Q: The target is a pentapeptide repeat-containing protein from Staphylococcus: MVDQTLDRLLIYGSRITNCNFTNSDLGRVDFTDVIFENCDFSNVKMEHGSLHRVIFKNCRMTGTYLKQMRLGHTSFCEVKANFVSFIDSKMDKLLFDTCQLEHGAFYESTLKQITFDETNMNHVTIHQTPLKGCDLSTSQFETIVVNKEDLVRCKVSKEQAIQFATLMGLGVVDA

The starting antibody Fv is: VH: QITLKESGPTLVKPTQTLTLTCTFSGFSLSEVNVFVSWIRQPPGKALEWLASIHFLGIIYYNPSLKSRLTVTKDTSKNQVVLTMTNMDPVDTATYYCARFKMPDPHYWGQGTLVTVSS VL: DIQMTQSPSSLSTSVGDRVTITCRASQDVDYQLAWYQQKPGKAPKLLIYDATTLHSGVASRFSGSGSGTDFTFTISSLQPEDVATYFCQQYDTPPFTFGQGTKLEIK

Computed backbone of the complex, before any changes:
Amino acid sequence: MVDQTLDRLLIYGSRITNCNFTNSDLGRVDFTDVIFENCDFSNVKMEHGSLHRVIFKNCRMTGTYLKQMRLGHTSFCEVKANFVSFIDSKMDKLLFDTCQLEHGAFYESTLKQITFDETNMNHVTIHQTPLKGCDLSTSQFETIVVNKEDLVRCKVSKEQAIQFATLMGLGVVDA
Amino acid sequence: QITLKESGPTLVKPTQTLTLTCTFSGFSLSEVNVFVSWIRQPPGKALEWLASIHFLGIIYYNPSLKSRLTVTKDTSKNQVVLTMTNMDPVDTATYYCARFKMPDPHYWGQGTLVTVSS
Amino acid sequence: DIQMTQSPSSLSTSVGDRVTITCRASQDVDYQLAWYQQKPGKAPKLLIYDATTLHSGVASRFSGSGSGTDFTFTISSLQPEDVATYFCQQYDTPPFTFGQGTKLEIK
């Protein structure tokens, strides 16, 4: 399914392995109770769709574009998703486990109970997307672009609290 | 047809600020996953990436030059502007703008030589 | 930063010979790799993008292969007009870095 343009793709109760979806516009997807393993979603577009109880395992999602999506109870395990874009989307109870999200973007989105576990978030941009109730504590980054308003009640590690203080211009000393 | 063209001064004195404009047609900065990039090439040397602006408006800078570079855009005029402060003779190079978007072919401007000397 | 290492740095060979240039990325860049030809005083000319896709209007003697970290550019039969410097570039991750170039000459 390379370079395809679809009205909407419906997948239910399935295990999809070793599939190539690259550069496709999948339209208004509806994925429910689906496991994708070793699939390539690079530069795929999904708009106005829904993902519920979906697992992406060992997938590539580089440059995947998700706009006006609803995602619930969805896990990304060992996924390379550099430059992934979540725009104007609603996400509830998502797990990014051991993922690469370098240069990822979360724009104008609603996040509830999102965990970034052992996930590379270096150069991620958070724009008008409150992180309340999200957990970054085991993620890694040198820099992350985020406004103070979006960080309110976000769970971070002690080391990350120091990183944010340093990014805001504070000098940190051992006292 | 996708085209890009660099415009701006060709001679700049040391310590001055360089401002270059990339004017393009045939695409929009709002196209999904498009980048407009600034690249330079000193005479006889390798190409060096300077900065890119992503379709969401995120701007990426070469870390070694980050403090000297600013990129701005004017979407209605199809323009991207590069500003580089504190020019030095080592910054003499041909400056290019380019469009990158997978899976599309890459498109480059013709380049403009900028000489930095007293 | 992803470093792109080209080999060889220069090459001198005869018309009709097969030319092979390699490019190694310090990290996995998938297929986001381009090959350019550059002649003195000119902008780089795109030959190959997405590692293997020949750009329209480019002669069929040019080809690219590889993915991930190891890439190969080939001219099947060298022509006089192919004298130039050749560069690879990755565009998976900013900074979109370039190889140092391979200068190709005819004996």

A: Every gain, loss or lack of change described here is a computed estimate, as is every structure, and none is measured.

Q: With each chain numbered sequentially, the first step is heavy p.Phe35Glu. What does it change?

A: Heavy Phe35, in CDR-H1, rests against target Phe83. The variant scores far below the starting design, which is the template until something outperforms it. No reliable pose emerges, so the new contacts are unknown, but a charged carboxylate is probably a poor replacement for a ring fitted against another ring.

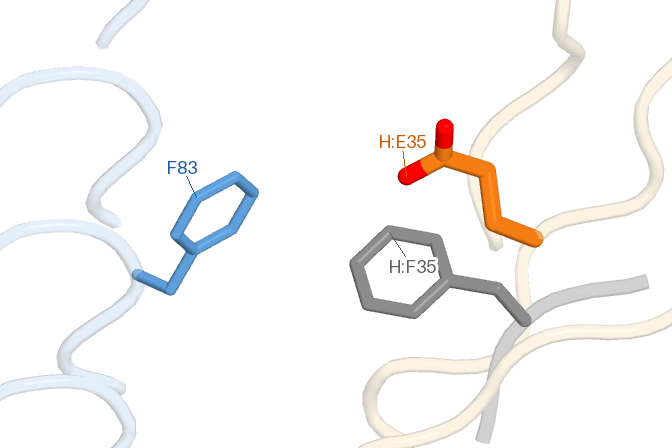
Heavy p.Phe35Glu is shown near target Phe83, with the old side chain gray, the new one orange and target residues blue. Each close-up shows one of several predicted models, with close polar atoms joined by dashes; the discussion ignores those that don't recur across predictions.

Q: What about heavy p.Asn33Gln, in the same loop?

A: Heavy Asn33 hydrogen-bonds to the backbone of target Gly63. Glutamine ranks far worse, and the complex cannot be modelled with confidence. The amide is retained but reaches one methylene farther, which suggests that side-chain length matters here.

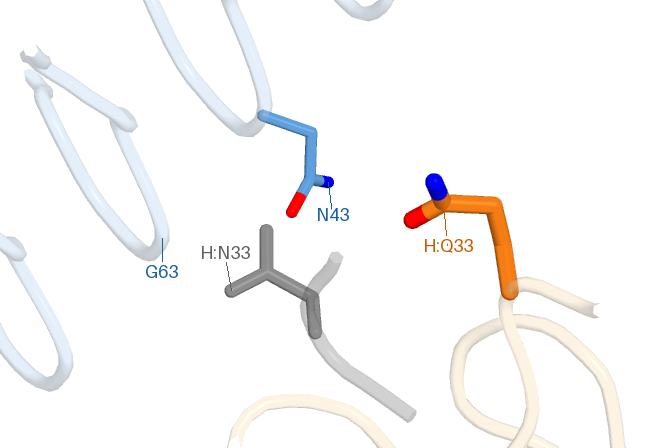
Heavy p.Asn33Gln is laid onto the template's pose beside target Asn43 and Gly63.

Q: How does light p.Pro94Ala fare?

A: Light Pro94, in CDR-L3, lies against target Phe83 and His103. Alanine outperforms it in silico by a wide margin, and this variant becomes the template. The backbone of light Ala94 hydrogen-bonds to target His103. Proline lacks a backbone NH and restricts the chain's shape, so replacing it plausibly allows that bond to form.

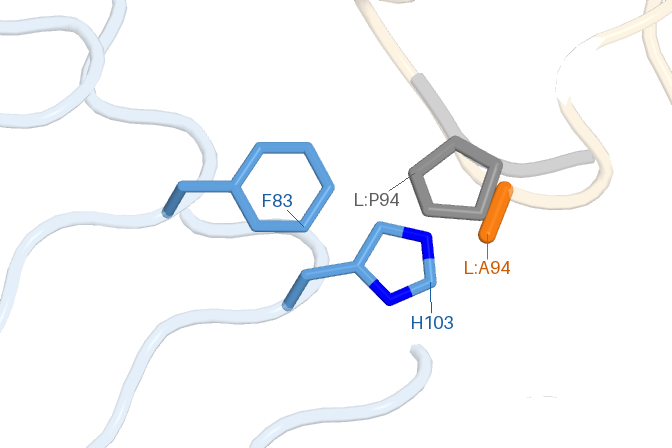
Light p.Pro94Ala appears with target Phe83 and His103.

Q: With that alanine in place, what does light p.Asp30Gly do?

A: Light Asp30, in CDR-L1, forms a salt bridge with target Arg60. The substitution is predicted to destabilize the complex and is dropped. Glycine only grazes the arginine, which pairs with light Asp28 and Asp92 instead, while heavy Asn33 loses a hydrogen bond to target Asn43. The replacement salt bridges apparently fail to make up for these losses.

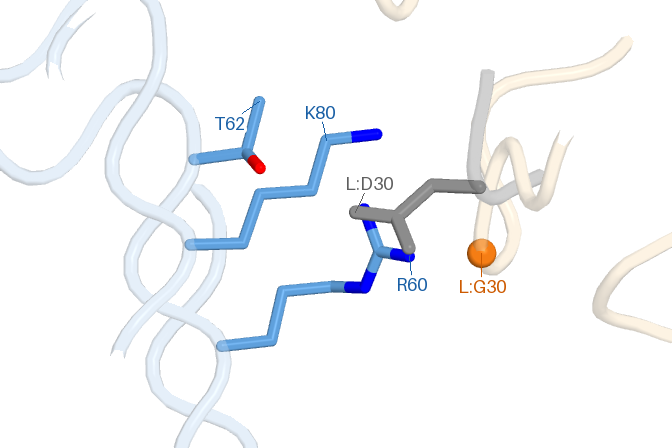
Light p.Asp30Gly is drawn with target Arg60, Thr62 and Lys80.

Q: And heavy p.Leu56Ile?

A: Heavy Leu56, in CDR-H2, nestles against Ile87 and Tyr107 on the target's strands. Isoleucine scores below the template. It touches the same residues, so the contacts do not explain the drop, though branching closer to the backbone may fit less comfortably.

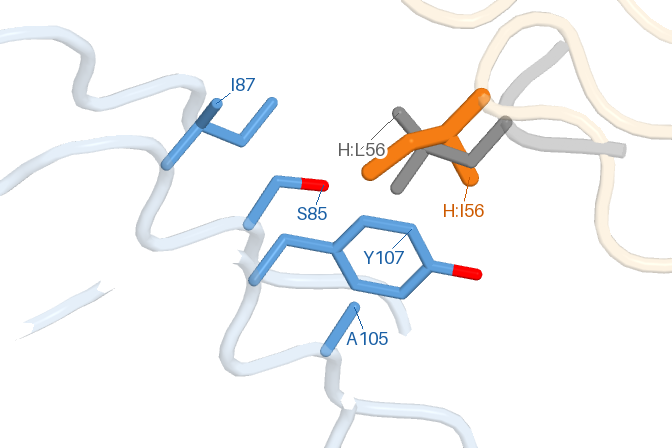
Heavy p.Leu56Ile is shown among target Ser85, Ile87, Ala105 and Tyr107.

Q: What comes of light p.Asp28Glu?

A: In the template, light Asp28 of CDR-L1 has no consistent contact with the target. The variant ranks about level, and aspartate stays. Glutamate just brushes target Lys80, so keeping the same charge at the edge of the interface seems to change little.

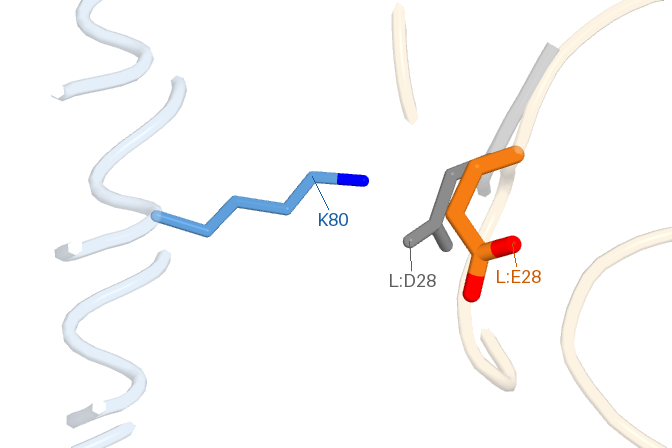
Light p.Asp28Glu appears near target Lys80.

Q: The next step is heavy p.Phe55Gln. How does it compare?

A: Heavy Phe55, in CDR-H2, leans on target Tyr65. Glutamine underperforms badly in silico. It makes only glancing contact with target Tyr65 and Ser85, although light Ala94 gains packing against target His103. A flexible polar side chain probably cannot replace the broad nonpolar surface that phenylalanine offers the tyrosine.

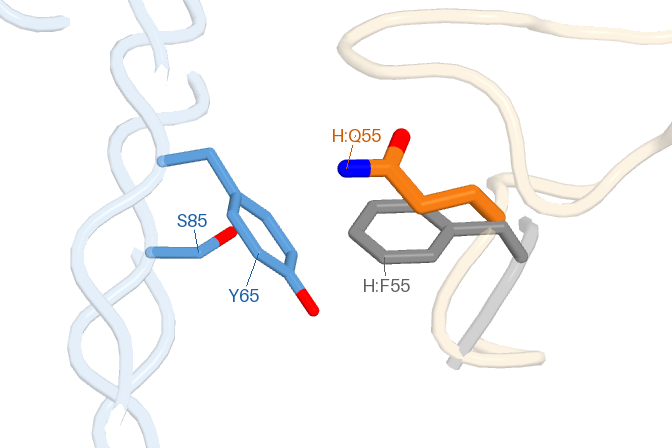
Heavy p.Phe55Gln is drawn beside target Tyr65 and Ser85.

Q: What happens with heavy p.Phe35Trp?

A: Heavy Phe35 still sits against target Phe83 in the template. Tryptophan ranks far worse, even though it keeps that contact. Taken with the glutamate result, this suggests that the position needs a nonpolar ring of a particular size, and that the indole is too bulky.

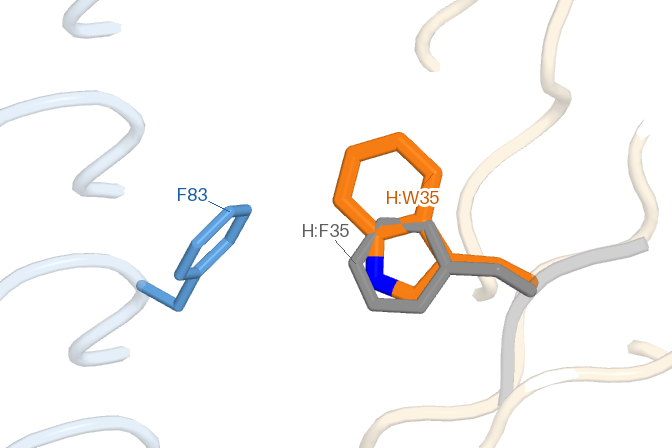
Heavy p.Phe35Trp is shown with target Phe83.

Q: And light p.Thr93Trp?

A: Light Thr93, in CDR-L3, contacts Glu102 and His103 in a target loop. The substitution is predicted to destabilize the complex severely. Tryptophan keeps those neighbors, but the antibody shifts on the target and heavy Asn33 loses its hydrogen bond to target Asn43. Making room for the large ring probably disturbs the fit elsewhere.

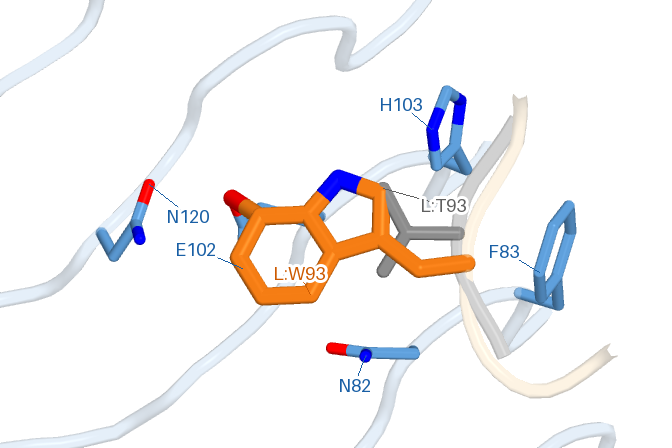
Light p.Thr93Trp appears with target Asn82, Phe83, Glu102, His103 and Asn120.

Q: Where does heavy p.Leu56Pro rank?

A: Heavy Leu56 spans target Ile87 and Tyr107, and with proline there the design scores far below the template. The tyrosine contact survives, but the isoleucine contact goes, the pose moves, and heavy Asn33 again loses its bond to target Asn43. Proline likely lacks leucine's reach and may also distort the loop.

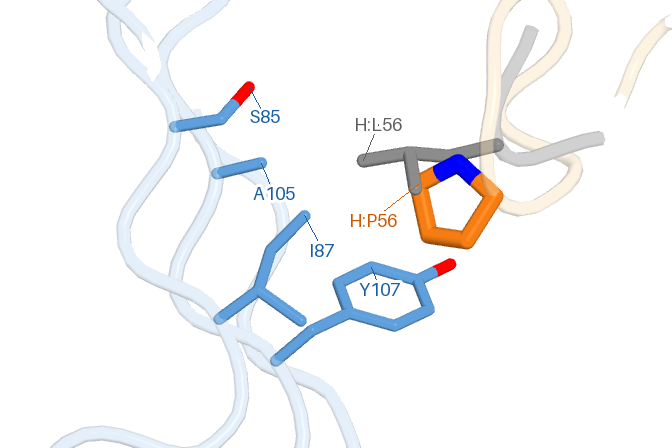
Heavy p.Leu56Pro is drawn among target Ser85, Ile87, Ala105 and Tyr107.

Q: What does heavy p.Met102Leu do?

A: Heavy Met102, in CDR-H3, touches target Thr62 and Phe83. Leucine is predicted to stabilize the complex and joins light Ala94 in the template. It retains only the packing against target Phe83, so no added contact explains the gain. Being less flexible than methionine, leucine may give up less freedom when it settles against the ring.

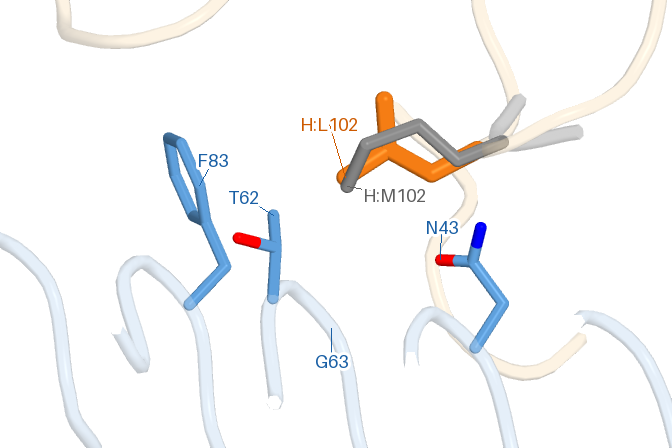
Heavy p.Met102Leu is shown with target Asn43, Thr62, Gly63 and Phe83.

Q: On that template, how does heavy p.Leu56Gly fare?

A: This removes the side chain that covers target Ile87 and Tyr107. The variant ranks far worse and yields no trustworthy pose. Glycine offers little hydrophobic surface and can loosen a loop. Together with isoleucine and proline, it points to a need for leucine's particular length and shape.

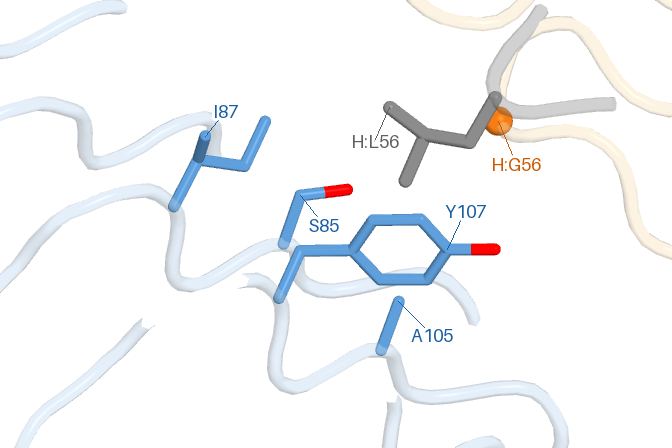
Heavy p.Leu56Gly is laid onto the template's pose near target Ser85, Ile87, Ala105 and Tyr107.

Q: What about heavy p.Asn33Tyr?

A: The template's heavy Asn33 hydrogen-bonds to the backbone of target Gly63. Tyrosine greatly underperforms it in silico. Yet it is modelled bonding to the backbones of target Gly63, Thr64, Phe83 and Ser85 and to that serine's side chain, while lying against target Gly63, Thr64 and Tyr65. Light Tyr31 also gains hydrogen bonds to target Asp40 and Ser42. These contacts do not account for the result. As with glutamine, a side chain larger than asparagine may fit only at a cost.

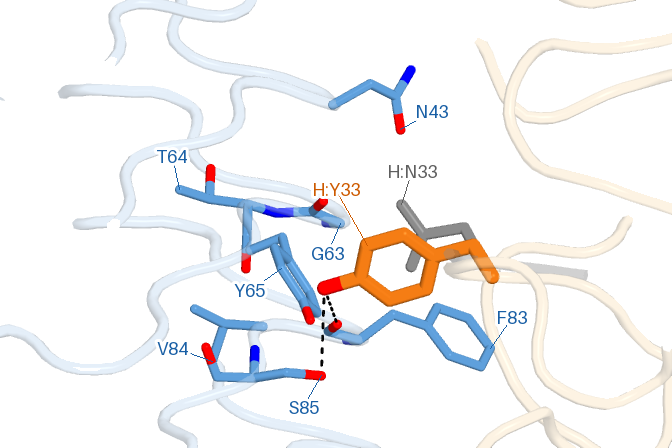
Heavy p.Asn33Tyr appears with target Asn43, Gly63, Thr64, Tyr65, Phe83, Val84 and Ser85.

Q: How does light p.Tyr31Lys compare?

A: Light Tyr31, in CDR-L1, lies along target Arg60. Lysine scores about the same as the template and is not carried forward. It finds no lasting partner on the target, which suggests that the tyrosine's contact contributes little.

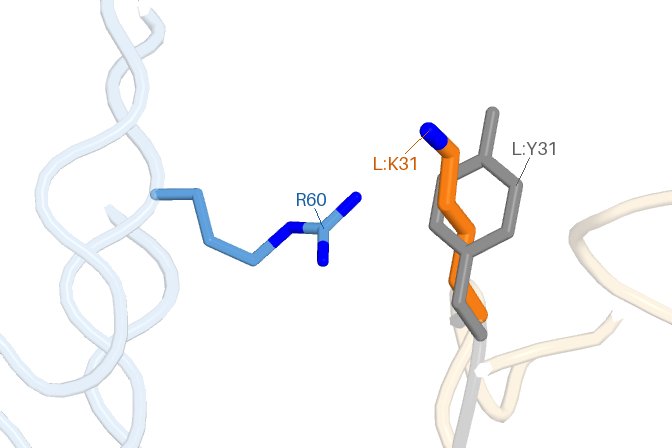
Light p.Tyr31Lys is drawn beside target Arg60.

Q: And heavy p.Pro103Gly?

A: Heavy Pro103, in CDR-H3, sits against the target's loop residues Asn23 and Asn43. Glycine ranks better and enters the template. It scarcely reaches either asparagine, so the contacts leave the gain unexplained. A more flexible backbone may let CDR-H3 settle with less strain.

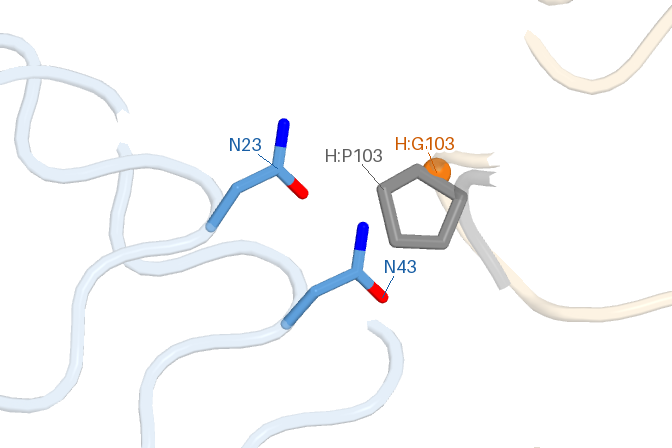
Heavy p.Pro103Gly is shown near target Asn23 and Asn43.

Q: Which design ranks best overall?

A: The one combining light p.Pro94Ala, heavy p.Met102Leu and heavy p.Pro103Gly scores far above the start, and its interface is predicted with confidence. Its sequence is: VH: QITLKESGPTLVKPTQTLTLTCTFSGFSLSEVNVFVSWIRQPPGKALEWLASIHFLGIIYYNPSLKSRLTVTKDTSKNQVVLTMTNMDPVDTATYYCARFKLGDPHYWGQGTLVTVSS VL: DIQMTQSPSSLSTSVGDRVTITCRASQDVDYQLAWYQQKPGKAPKLLIYDATTLHSGVASRFSGSGSGTDFTFTISSLQPEDVATYFCQQYDTAPFTFGQGTKLEIK

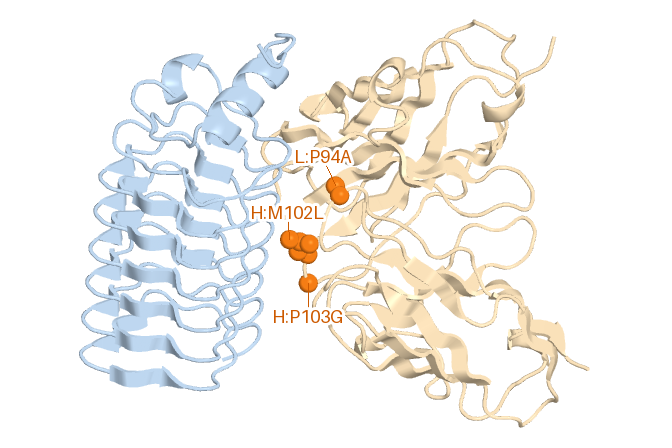
The whole final complex shows the target in pale blue and the antibody in pale orange, with side chains that differ from the start as orange spheres.

Q: What does this target want from a binder?

A: The predictions favor closely fitted hydrophobic side chains on the target's aromatic residues: heavy Phe35 and Leu102 on target Phe83, heavy Phe55 on target Tyr65, and heavy Leu56 across target Ile87 and Tyr107. Heavy Val32, Ile58 and Tyr60 and light Phe96 extend this packing, though no step tests them.

Among polar contacts, they favor a short amide at heavy Asn33 for the backbone of target Gly63, and an acid at light Asp30 for target Arg60. Light Asp92, also untested, pairs with target Lys80 and Asn82. Small residues are preferred to proline at light Ala94, whose backbone bonds to target His103, and at heavy Gly103. Light Asp28 and Tyr31 appear more tolerant.

The predictions argue against extra bulk at heavy Asn33, heavy Phe35 or light Thr93, polar replacements for heavy Phe35 or Phe55, reshaping heavy Leu56, and removing the acid at light Asp30. On this surface, fit appears to matter more than added contacts.